# Substitutions in a nanobody directed at centromere protein C-like

The target is centromere protein C-like from Bifurcata, possibly a single domain of it.

Target sequence: MYSFSAFVTDCVSSSNSHLLFISDDTVSIYKHLNTPFFSAGKLILKPLKEKGFQYSHTDTLVYHISCGKLLLTLYDQCYRLTAGDYFFIPPGNVYNIRNLLNKECVVFFTQMKGSRSENS

Starting nanobody, numbered sequentially along the chain: QVQLVESGGGLVQPRGSLRLSCAASGFSVSLVDMSWYRQAPGKEREMVSTIYADGGITNYSDSVKGRFTISRDNAKNTVYLHMNSLKPEDTAVYYCNADTLRSPPWGQGTQVTVSS

Modelled complex:
């Protein structure tokens, strides 16, 4: 069953609003969209800081660098990436991203939720 | 700062019940997908149950469907796992997780032991 009126307000989020905001000394994360199937938003790495090694479990994480430069570590491989670049983290992978500049690095994300989309 | 504290584990007989608690700080549990995971000795950590921010929709692994119930209490900012009809196979350390994309290291968890 498909109805545009049922989804209009839930399908749109302003960059100036958010469902969730988390911030610490290294990173600020804004989740703008969240459904049982995916989430999306932005991550801001503070100057010269890193997110720290993370494990993706069952989710696929797609990142797009909006501005800045970062170092992606995926297992033991390193990639230097800059604004405009995309990368993704397949399920079950350990990764880290580090801001290589003394200014904020802005990264957009989409999280495709594995195994967690089923209703009770 | 995001923090999660698991509690409520213990030793229980088969077919017994336990309620695990995950007290959260630094965010509202109503705005975040919250999950329980478990890890038995020598095995990989596995998802047990998730309660989604969207309308309180829940999901369960096949091994616990019909026996476990995940719920949340927004006033206490706490997520629960109500475990019924416990089996020896449910013996594990149970961990809670918040989908903030800023995953802390796994905590100590709470041990559940089911033995006769």
């Amino acid at each position: 069953m498909y109805s545009f009126s049922a989804f209009v307000t839930d399908c749109v989020s302003s960059s100036n609003s958010h469902l969730l905001f988390i911030s610490d000394d290294t990173v600020s994360i804004y989740k703008h969209l969240n459904t049982p199937f995916f989430s999306a938003g932005k991550l801001i790495l503070k100057p010269l800081k890193e997110k720290g090694f993370q494990y993706s479990h069952t989710d696929t994480l797609v990142y797009h660098i909006s501005c800045g430069k970062l170092l992606l570590t995926l297992y033991d491989q390193c990639y230097r990436l800059t604004a405009g670049d995309y990368f993704f983290i397949p399920p079950g992978n350990v990764y880290n991203i580090r801001n290589l500049l003394n200014k904020e690095c802005v990264v957009f994300f989409t999280q495709m939720k594995g195994s967690r989309s089923e209703n009770s | 700062q995001v923090q999660l504290v698991e509690s409520g584990g213990g030793l229980v007989q088969p077919r017994g019940s336990l309620r695990l608690s995950c007290a959260a700080s630094g965010f509202s549990v109503s705005l975040v997908d919250m999950s329980w995971y478990r890890q038995a000795p020598g095995k990989e950590r596995e998802m047990v149950s998730t309660i989604y921010a969207d309308g309180g929709i829940t999901n369960y692994s096949d091994s616990v469907k019909g026996r476990f119930t995940i719920s949340r209490d927004n006033a206490k900012n706490t997520v629960y796992l109500h475990m019924n009809s416990l089996k020896p196979e449910d013996t594990a350390v149970y961990y809670c997780n918040a989908d903030t994309l800023r995953s802390p290291p796994w905590g100590q968890g709470t041990q559940v032991t089911v033995s006769s």

All structures and outcomes here are computed rather than measured, with each effect inferred by comparing predicted interfaces.

## Round 1: Ile57→His and Asp99→Trp

In the binder's CDR2, Ile57 only grazes target Pro36, Glu118 and Asn119. In CDR3, Asp99 forms salt bridges with target Lys31 and Arg116, a backbone hydrogen bond to Lys31 and a hydrogen bond to Gln111, while lying near the like-charged Asp59.

With histidine and tryptophan in their places, predicted binding is reduced. The variant has no reliable pose. Losing the acid's charge pairs is a plausible cause, although the two substitutions cannot be separated.

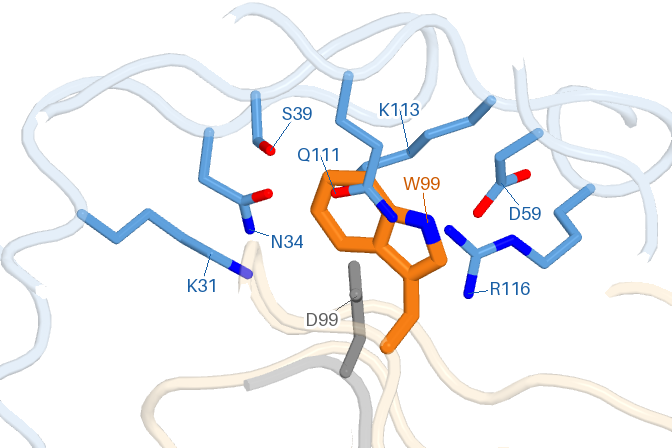
Asp99→Trp near target Lys31, Asp59, Gln111 and Arg116, with the old side chain gray, the new one orange and target residues blue. In every panel, a dashed line is a polar contact in that particular model; some don't hold up in repeat predictions, and the text doesn't count them.

## Round 2: Asp99→Ile

Isoleucine alone now replaces binder Asp99, the partner of target Lys31, Gln111 and Arg116. The variant ranks lower than the starting design, which remains the running best. Its placement is uncertain, but a hydrocarbon side chain cannot form salt bridges and probably suits this polar site poorly.

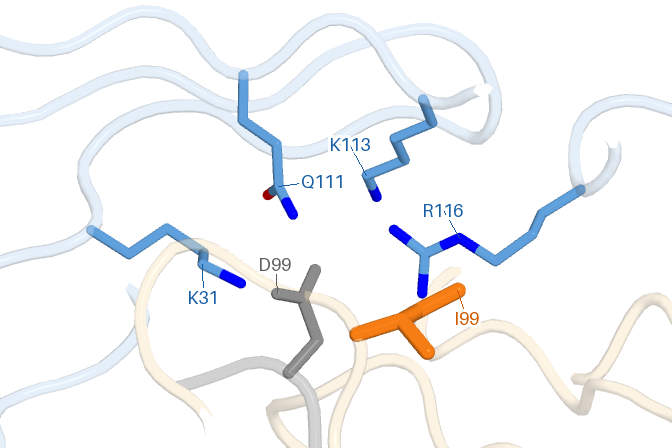
Asp99→Ile beside target Lys31, Gln111, Lys113 and Arg116.

## Round 3: Ser103→Thr

Binder Ser103, in CDR3, makes a backbone hydrogen bond to target Gln54. Threonine leaves predicted binding essentially unchanged and is not adopted. The same bond persists, presumably because a main-chain contact is little affected by an extra methyl group.

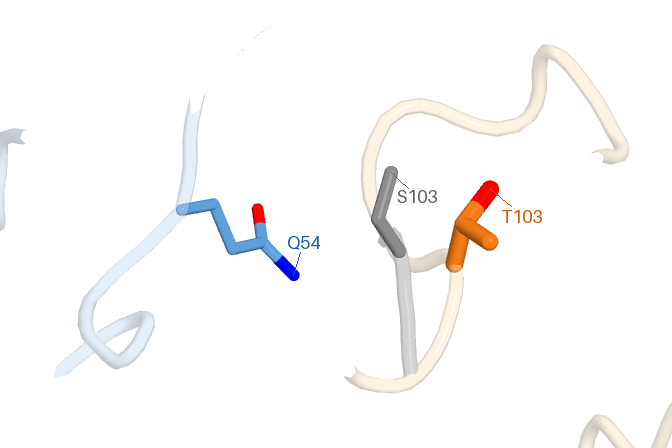
Ser103→Thr next to target Gln54.

## Round 4: Tyr52→Phe and Leu101→Arg

Tyr52 of CDR2 rests against target Pro36 and Arg116 and hydrogen-bonds to the backbone of Arg116 and Ser117. Leu101 of CDR3 lies against target Ile29 and Phe109, with a backbone hydrogen bond to Lys51.

The pair produces a large predicted loss, and no dependable binding mode emerges. Phenylalanine lacks the hydrogen-bonding hydroxyl, while arginine brings charge to a hydrophobic patch; either could contribute.

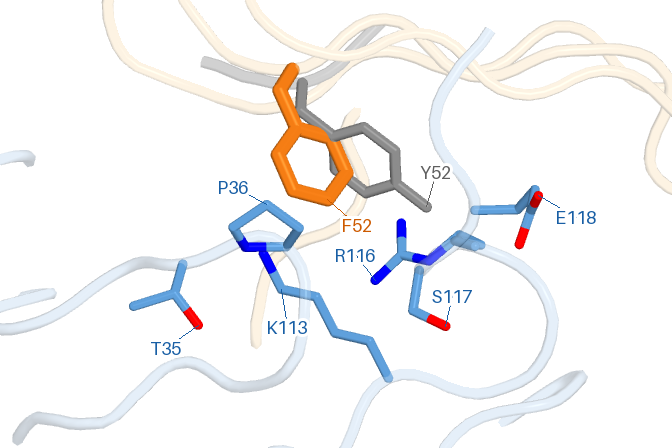
Tyr52→Phe with target Pro36, Arg116 and Ser117.

## Round 5: Asp33→Tyr and Leu101→Asp

Asp33 of CDR1 hydrogen-bonds to target Asn34 and pairs with Lys113, while binder Leu101 covers target Ile29 and Phe109. Replacing both is strongly disfavored by the calculation. The nanobody cannot be placed with confidence, perhaps because it gives up a salt bridge and also presents a carboxylate to a nonpolar surface.

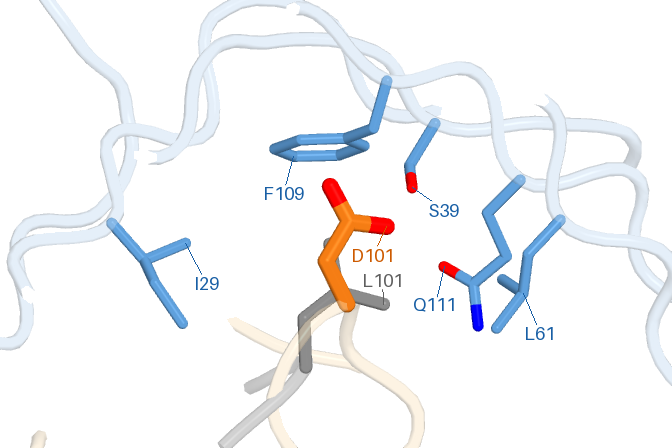
Leu101→Asp among target Ile29, Leu61 and Phe109.

## Round 6: Leu31→Gly and Pro105→Glu

Binder Leu31, in CDR1, only brushes target Leu19, and Pro105 in CDR3 has no consistent partner. Predicted binding is improved, and this double variant becomes the running best.

Gly31 lightly touches target Leu19, Leu20 and Asn34, and Glu105 makes no stable contact, but binder Phe27 now meets target Ile22. Adding glycine and removing proline may let the loops settle differently, though neither substitution can be credited alone.

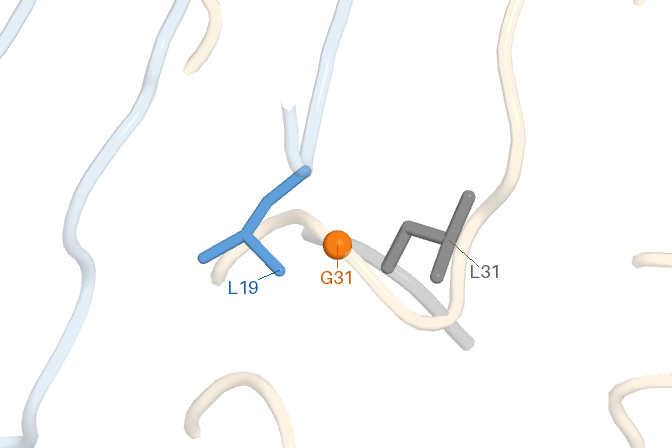
Leu31→Gly beside target Leu19.

## Round 7: Thr100→Leu and Arg102→Phe

In CDR3, Thr100 contacts target Leu20 and Ile22. Binder Arg102 lies along target Ile22, Val27 and Ile29, forms a salt bridge with Asp24, and hydrogen-bonds to Thr26 and the Lys51 backbone.

The more hydrophobic loop ranks lower. Leu100 keeps only target Ile22, and Phe102 touches target Ile29, Lys51 and Gln54 without polar bonds. Binder Val2 also loses target Ile22, and binder Leu101 its backbone hydrogen bond. The added bulk apparently cannot repay these losses.

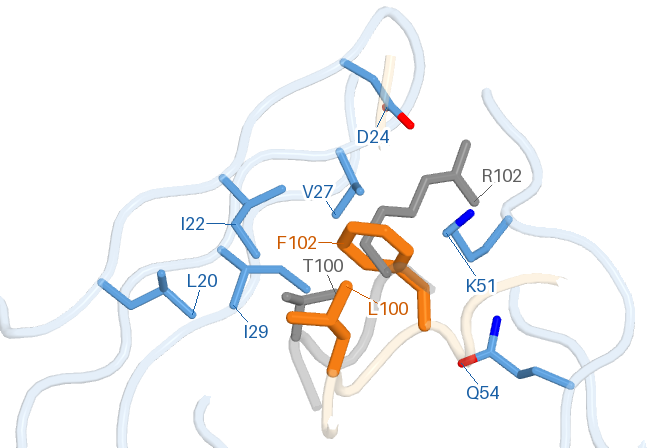
Thr100→Leu and Arg102→Phe with target Leu20, Ile22, Asp24 and Ile29.

## Round 8: Gly31→Asp and Arg102→Phe

Binder Gly31 skims target Leu19, Leu20 and Asn34, while binder Arg102 holds its polar network around target Asp24. Substituting both gives a predicted loss.

Asp31 presses against target Leu19 and Leu20, Phe102 again meets target Ile29, Lys51 and Gln54, and binder Thr100 parts from target Leu20. Since this round and the previous one share Phe102, the missing arginine is the likeliest explanation.

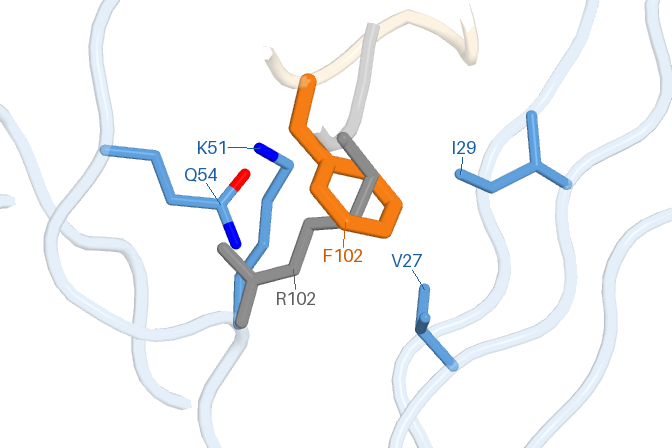
Arg102→Phe near target Val27, Ile29, Lys51 and Gln54.

## Round 9: Asp99→Glu and Leu101→Thr

These substitutions lengthen the binder acid that engages target Lys31 and Gln111, and put a smaller, polar residue in place of the leucine on target Ile29 and Phe109. Predicted binding is sharply reduced, with no trustworthy pose. Keeping the negative charge is therefore insufficient in this pair; altered reach, lost hydrophobic contact or both may be responsible.

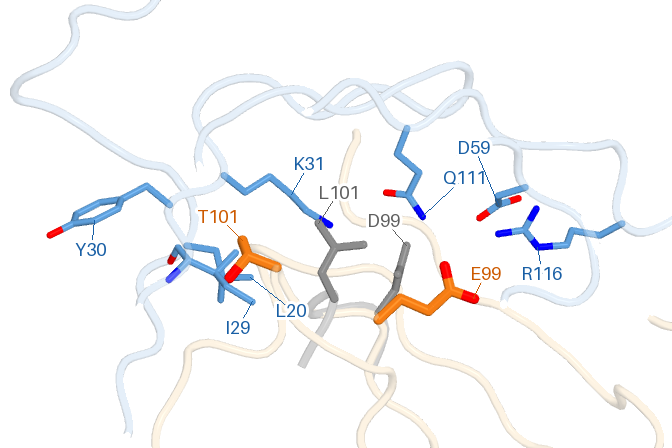
Asp99→Glu and Leu101→Thr with target Ile29, Lys31 and Gln111.

## Round 10: Leu101→Val and Arg102→Gln

Binder Leu101 spans target Ile29 and Phe109, and its neighbor Arg102 pairs with target Asp24. Shortening both is disfavored by the calculation.

The nanobody shifts on the target, leaving Val101 against target Phe109 alone and Gln102 against target Ile29 and Lys51. The salt bridge and hydrogen bonds of these positions disappear, suggesting that reach and charge matter here.

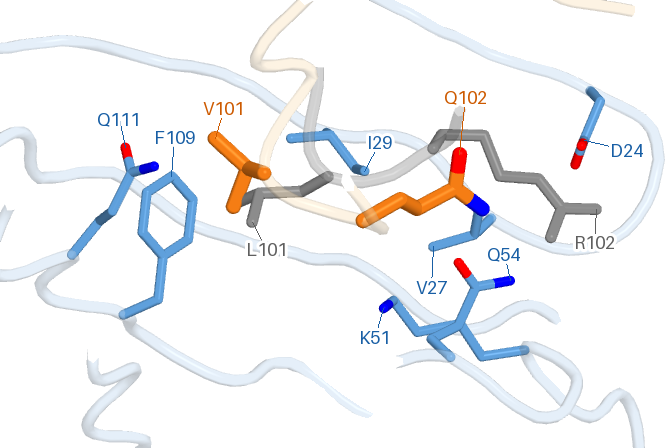
Leu101→Val and Arg102→Gln beside target Asp24, Ile29, Lys51 and Phe109.

## Round 11: Gly31→Gln and Arg102→Glu

Glutamine replaces the binder glycine near target Leu19, Leu20 and Asn34, and glutamate reverses the charge facing target Asp24. The design ranks lower.

Gln31 just reaches target Leu19. Glu102 makes a backbone hydrogen bond to target Gln54 but sits close to Asp24, which probably repels it. Binder Trp106 gains contact with target His57, whereas binder Val2 and Phe27 lose target Ile22, and binder Thr100 loses target Leu20.

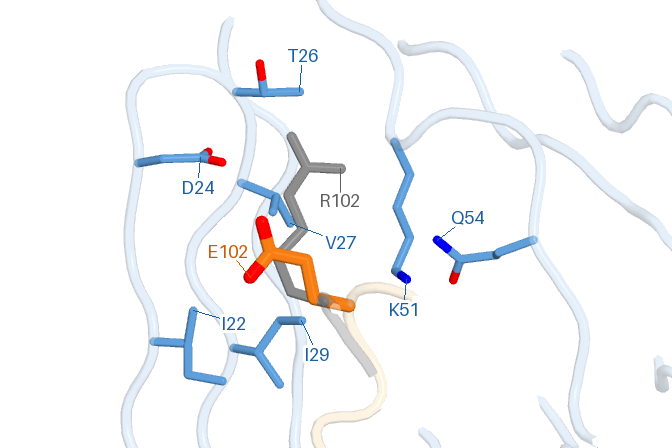
Arg102→Glu with target Ile22, Asp24, Thr26 and Gln54.

## Round 12: Asp99→Leu

Leucine resembles aspartate in shape, and here replaces the binder residue bonded to target Lys31 and Gln111. The result is a large predicted loss, without a credible docked arrangement. Together with Asp99→Ile, this suggests that the carboxylate's interactions outweigh any repulsion from target Asp59.

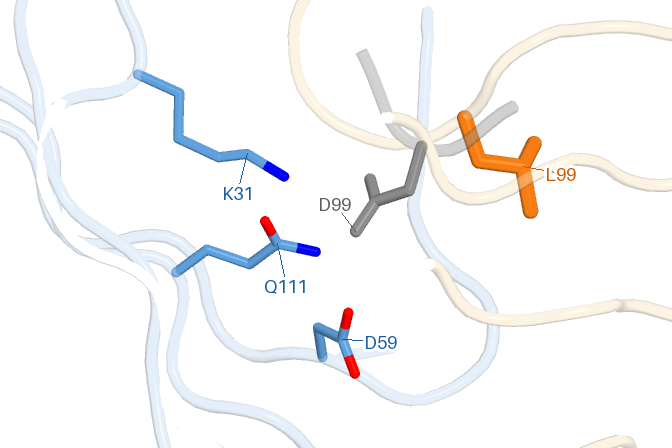
Asp99→Leu near target Lys31, Asp59 and Gln111.

## Round 13: Asp33→His and Arg102→Tyr

Two charged binder residues become aromatic: Asp33, paired with target Lys113, and Arg102, paired with target Asp24. This variant ranks far lower than the running best. Its contacts cannot be assigned reliably, but removing salt bridges from both CDR1 and CDR3 plausibly leaves too little to orient the nanobody.

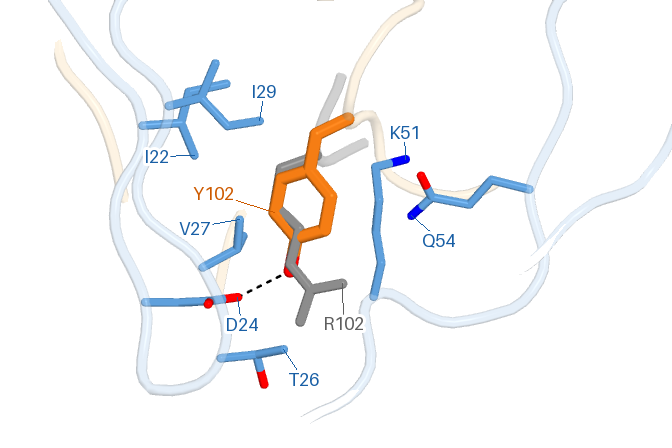
Arg102→Tyr among target Ile22, Asp24, Val27 and Ile29.

## Round 14: Phe27→Trp

Phe27 of CDR1 sits on target Leu20 and Ile22. When its ring is enlarged, predicted binding is reduced.

Trp27 finds no lasting contact. Binder Val32 and Thr100 lose target Leu20, and binder Asp99 loses its salt bridge to target Lys31. New contacts, from binder Val32 to target Phe21 and binder Pro104 to target Gln54, do not compensate. The indole seems too large for this site.

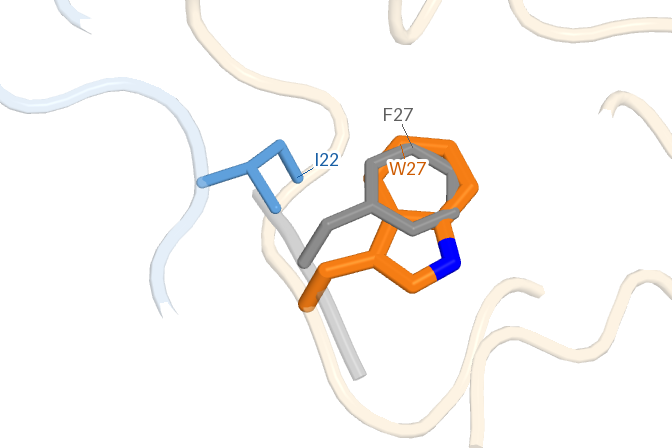
Phe27→Trp beside target Ile22.

## Round 15: Leu101→Val

Valine now replaces binder Leu101, which contacts target Ile29 and Phe109, with no accompanying substitution. It is disfavored by the calculation, and the pose is unresolved. Hydrophobic character alone appears inadequate: valine is shorter and branches nearer the backbone, so it probably cannot fill the space that leucine occupies.

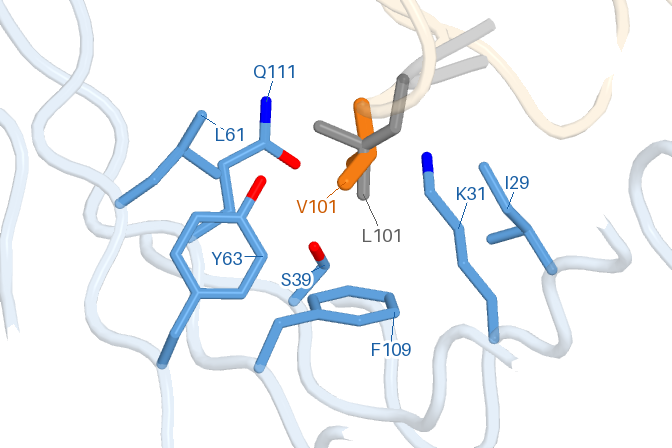
Leu101→Val with target Ile29, Leu61, Tyr63 and Phe109.

## Round 16: Asp54→Thr

Binder Asp54, in CDR2, has no persistent contact with the target. Threonine brings a predicted gain and joins Gly31 and Glu105 in the running best.

Thr54 rests on target Tyr2 and hydrogen-bonds to the backbone of Asn34. Binder Asp33 gains a salt bridge to target Arg116, although binder Thr100 and Arg102 lose target Leu20 and Thr26, respectively. A neutral side chain offering both a methyl and a hydroxyl probably fits this spot better than a carboxylate.

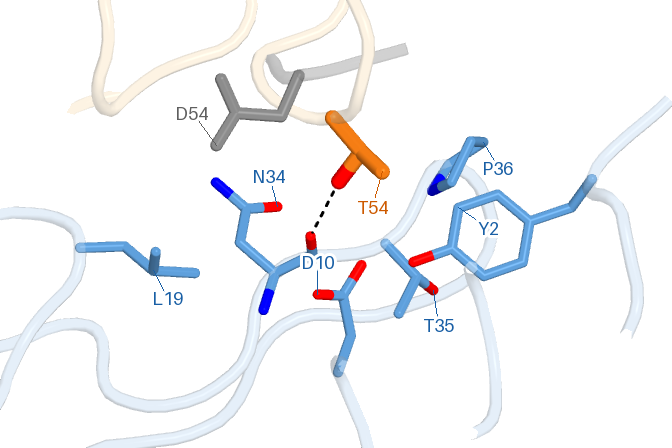
Asp54→Thr near target Tyr2, Asn34, Thr35 and Pro36.

## Round 17: Asp99→Gly and Arg102→Asp

Glycine removes the binder side chain that bridges target Lys31 and Arg116, while aspartate replaces the arginine paired with target Asp24. Predicted binding is greatly reduced. No convincing complex is modelled, consistent with CDR3 losing its charge complementarity at two sites together.

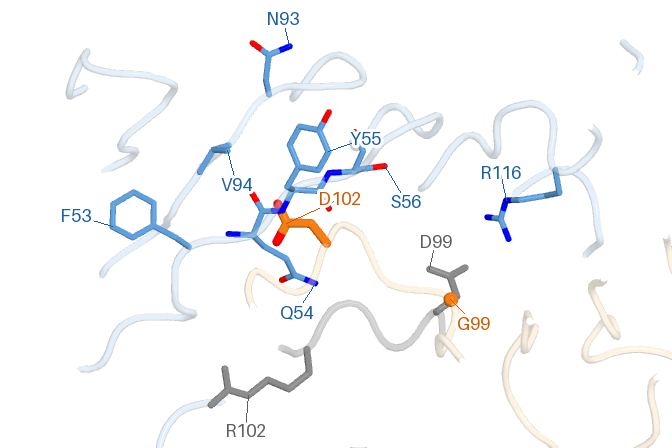
Asp99→Gly and Arg102→Asp with target Phe53, Gln54 and Arg116.

## Round 18: Val32→Asp and Asn97→Lys

Val32 of CDR1 leans on target Leu20, and Asn97 of CDR3 has no regular partner. The charged pair is favored by the calculation and is carried forward.

Asp32 forms a salt bridge with target Lys31, and Lys97 lies against target His57. Binder Thr100 regains target Leu20, while binder Glu105 now hydrogen-bonds to target His57. The acid plausibly suits this basic region, but the gain belongs to the two substitutions jointly.

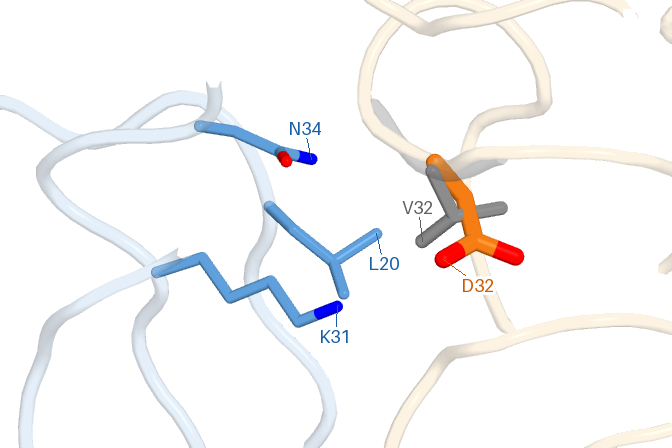
Val32→Asp beside target Leu20, Lys31 and Asn34.

## The resulting design

The best design overall combines Leu31→Gly, Val32→Asp, Asp54→Thr, Asn97→Lys and Pro105→Glu. It ranks far higher than the starting nanobody, and its interface is predicted with confidence.

Final sequence: QVQLVESGGGLVQPRGSLRLSCAASGFSVSGDDMSWYRQAPGKEREMVSTIYATGGITNYSDSVKGRFTISRDNAKNTVYLHMNSLKPEDTAVYYCKADTLRSPEWGQGTQVTVSS

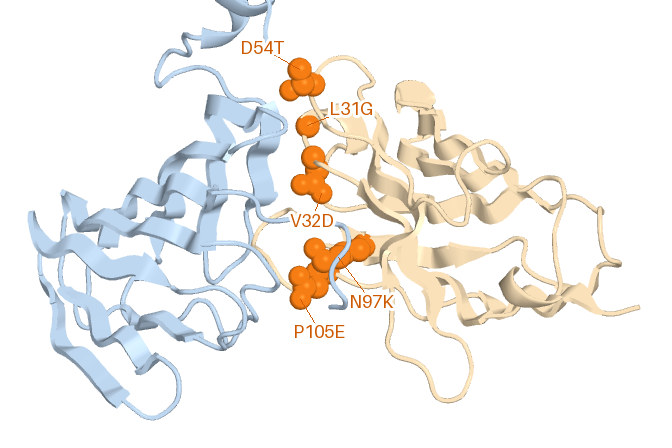
The whole final complex, with the target pale blue, the binder pale orange and side chains that differ from the start as orange spheres.

## What this target wants from a binder

The predictions favor a CDR3 that retains Asp99, Leu101 and Arg102. Position 99 calls for a short acid near target Lys31, Gln111 and Arg116, and position 101 for a hydrophobic side chain with leucine's reach toward target Phe109. At position 102, arginine both covers target Ile22, Val27 and Ile29 and pairs with Asp24. Its importance, like that of binder Asp33 opposite target Lys113, is inferred only from double substitutions.

Around this core, the calculation prefers binder Phe27 on target Leu20 and Ile22, and a small hydrogen-bonding threonine at position 54 beside target Asn34. Binder Gly31 with Glu105, and Asp32 with Lys97, are favored as pairs, and together they engage target Asn34, Lys31 and His57.

The predictions argue against hydrophobic residues at binder position 99, shorter or polar ones at 101, tryptophan at 27, and giving up the charges at 33 and 102. The predicted gains come from positions that contribute little at the outset, with the central side chains left in place.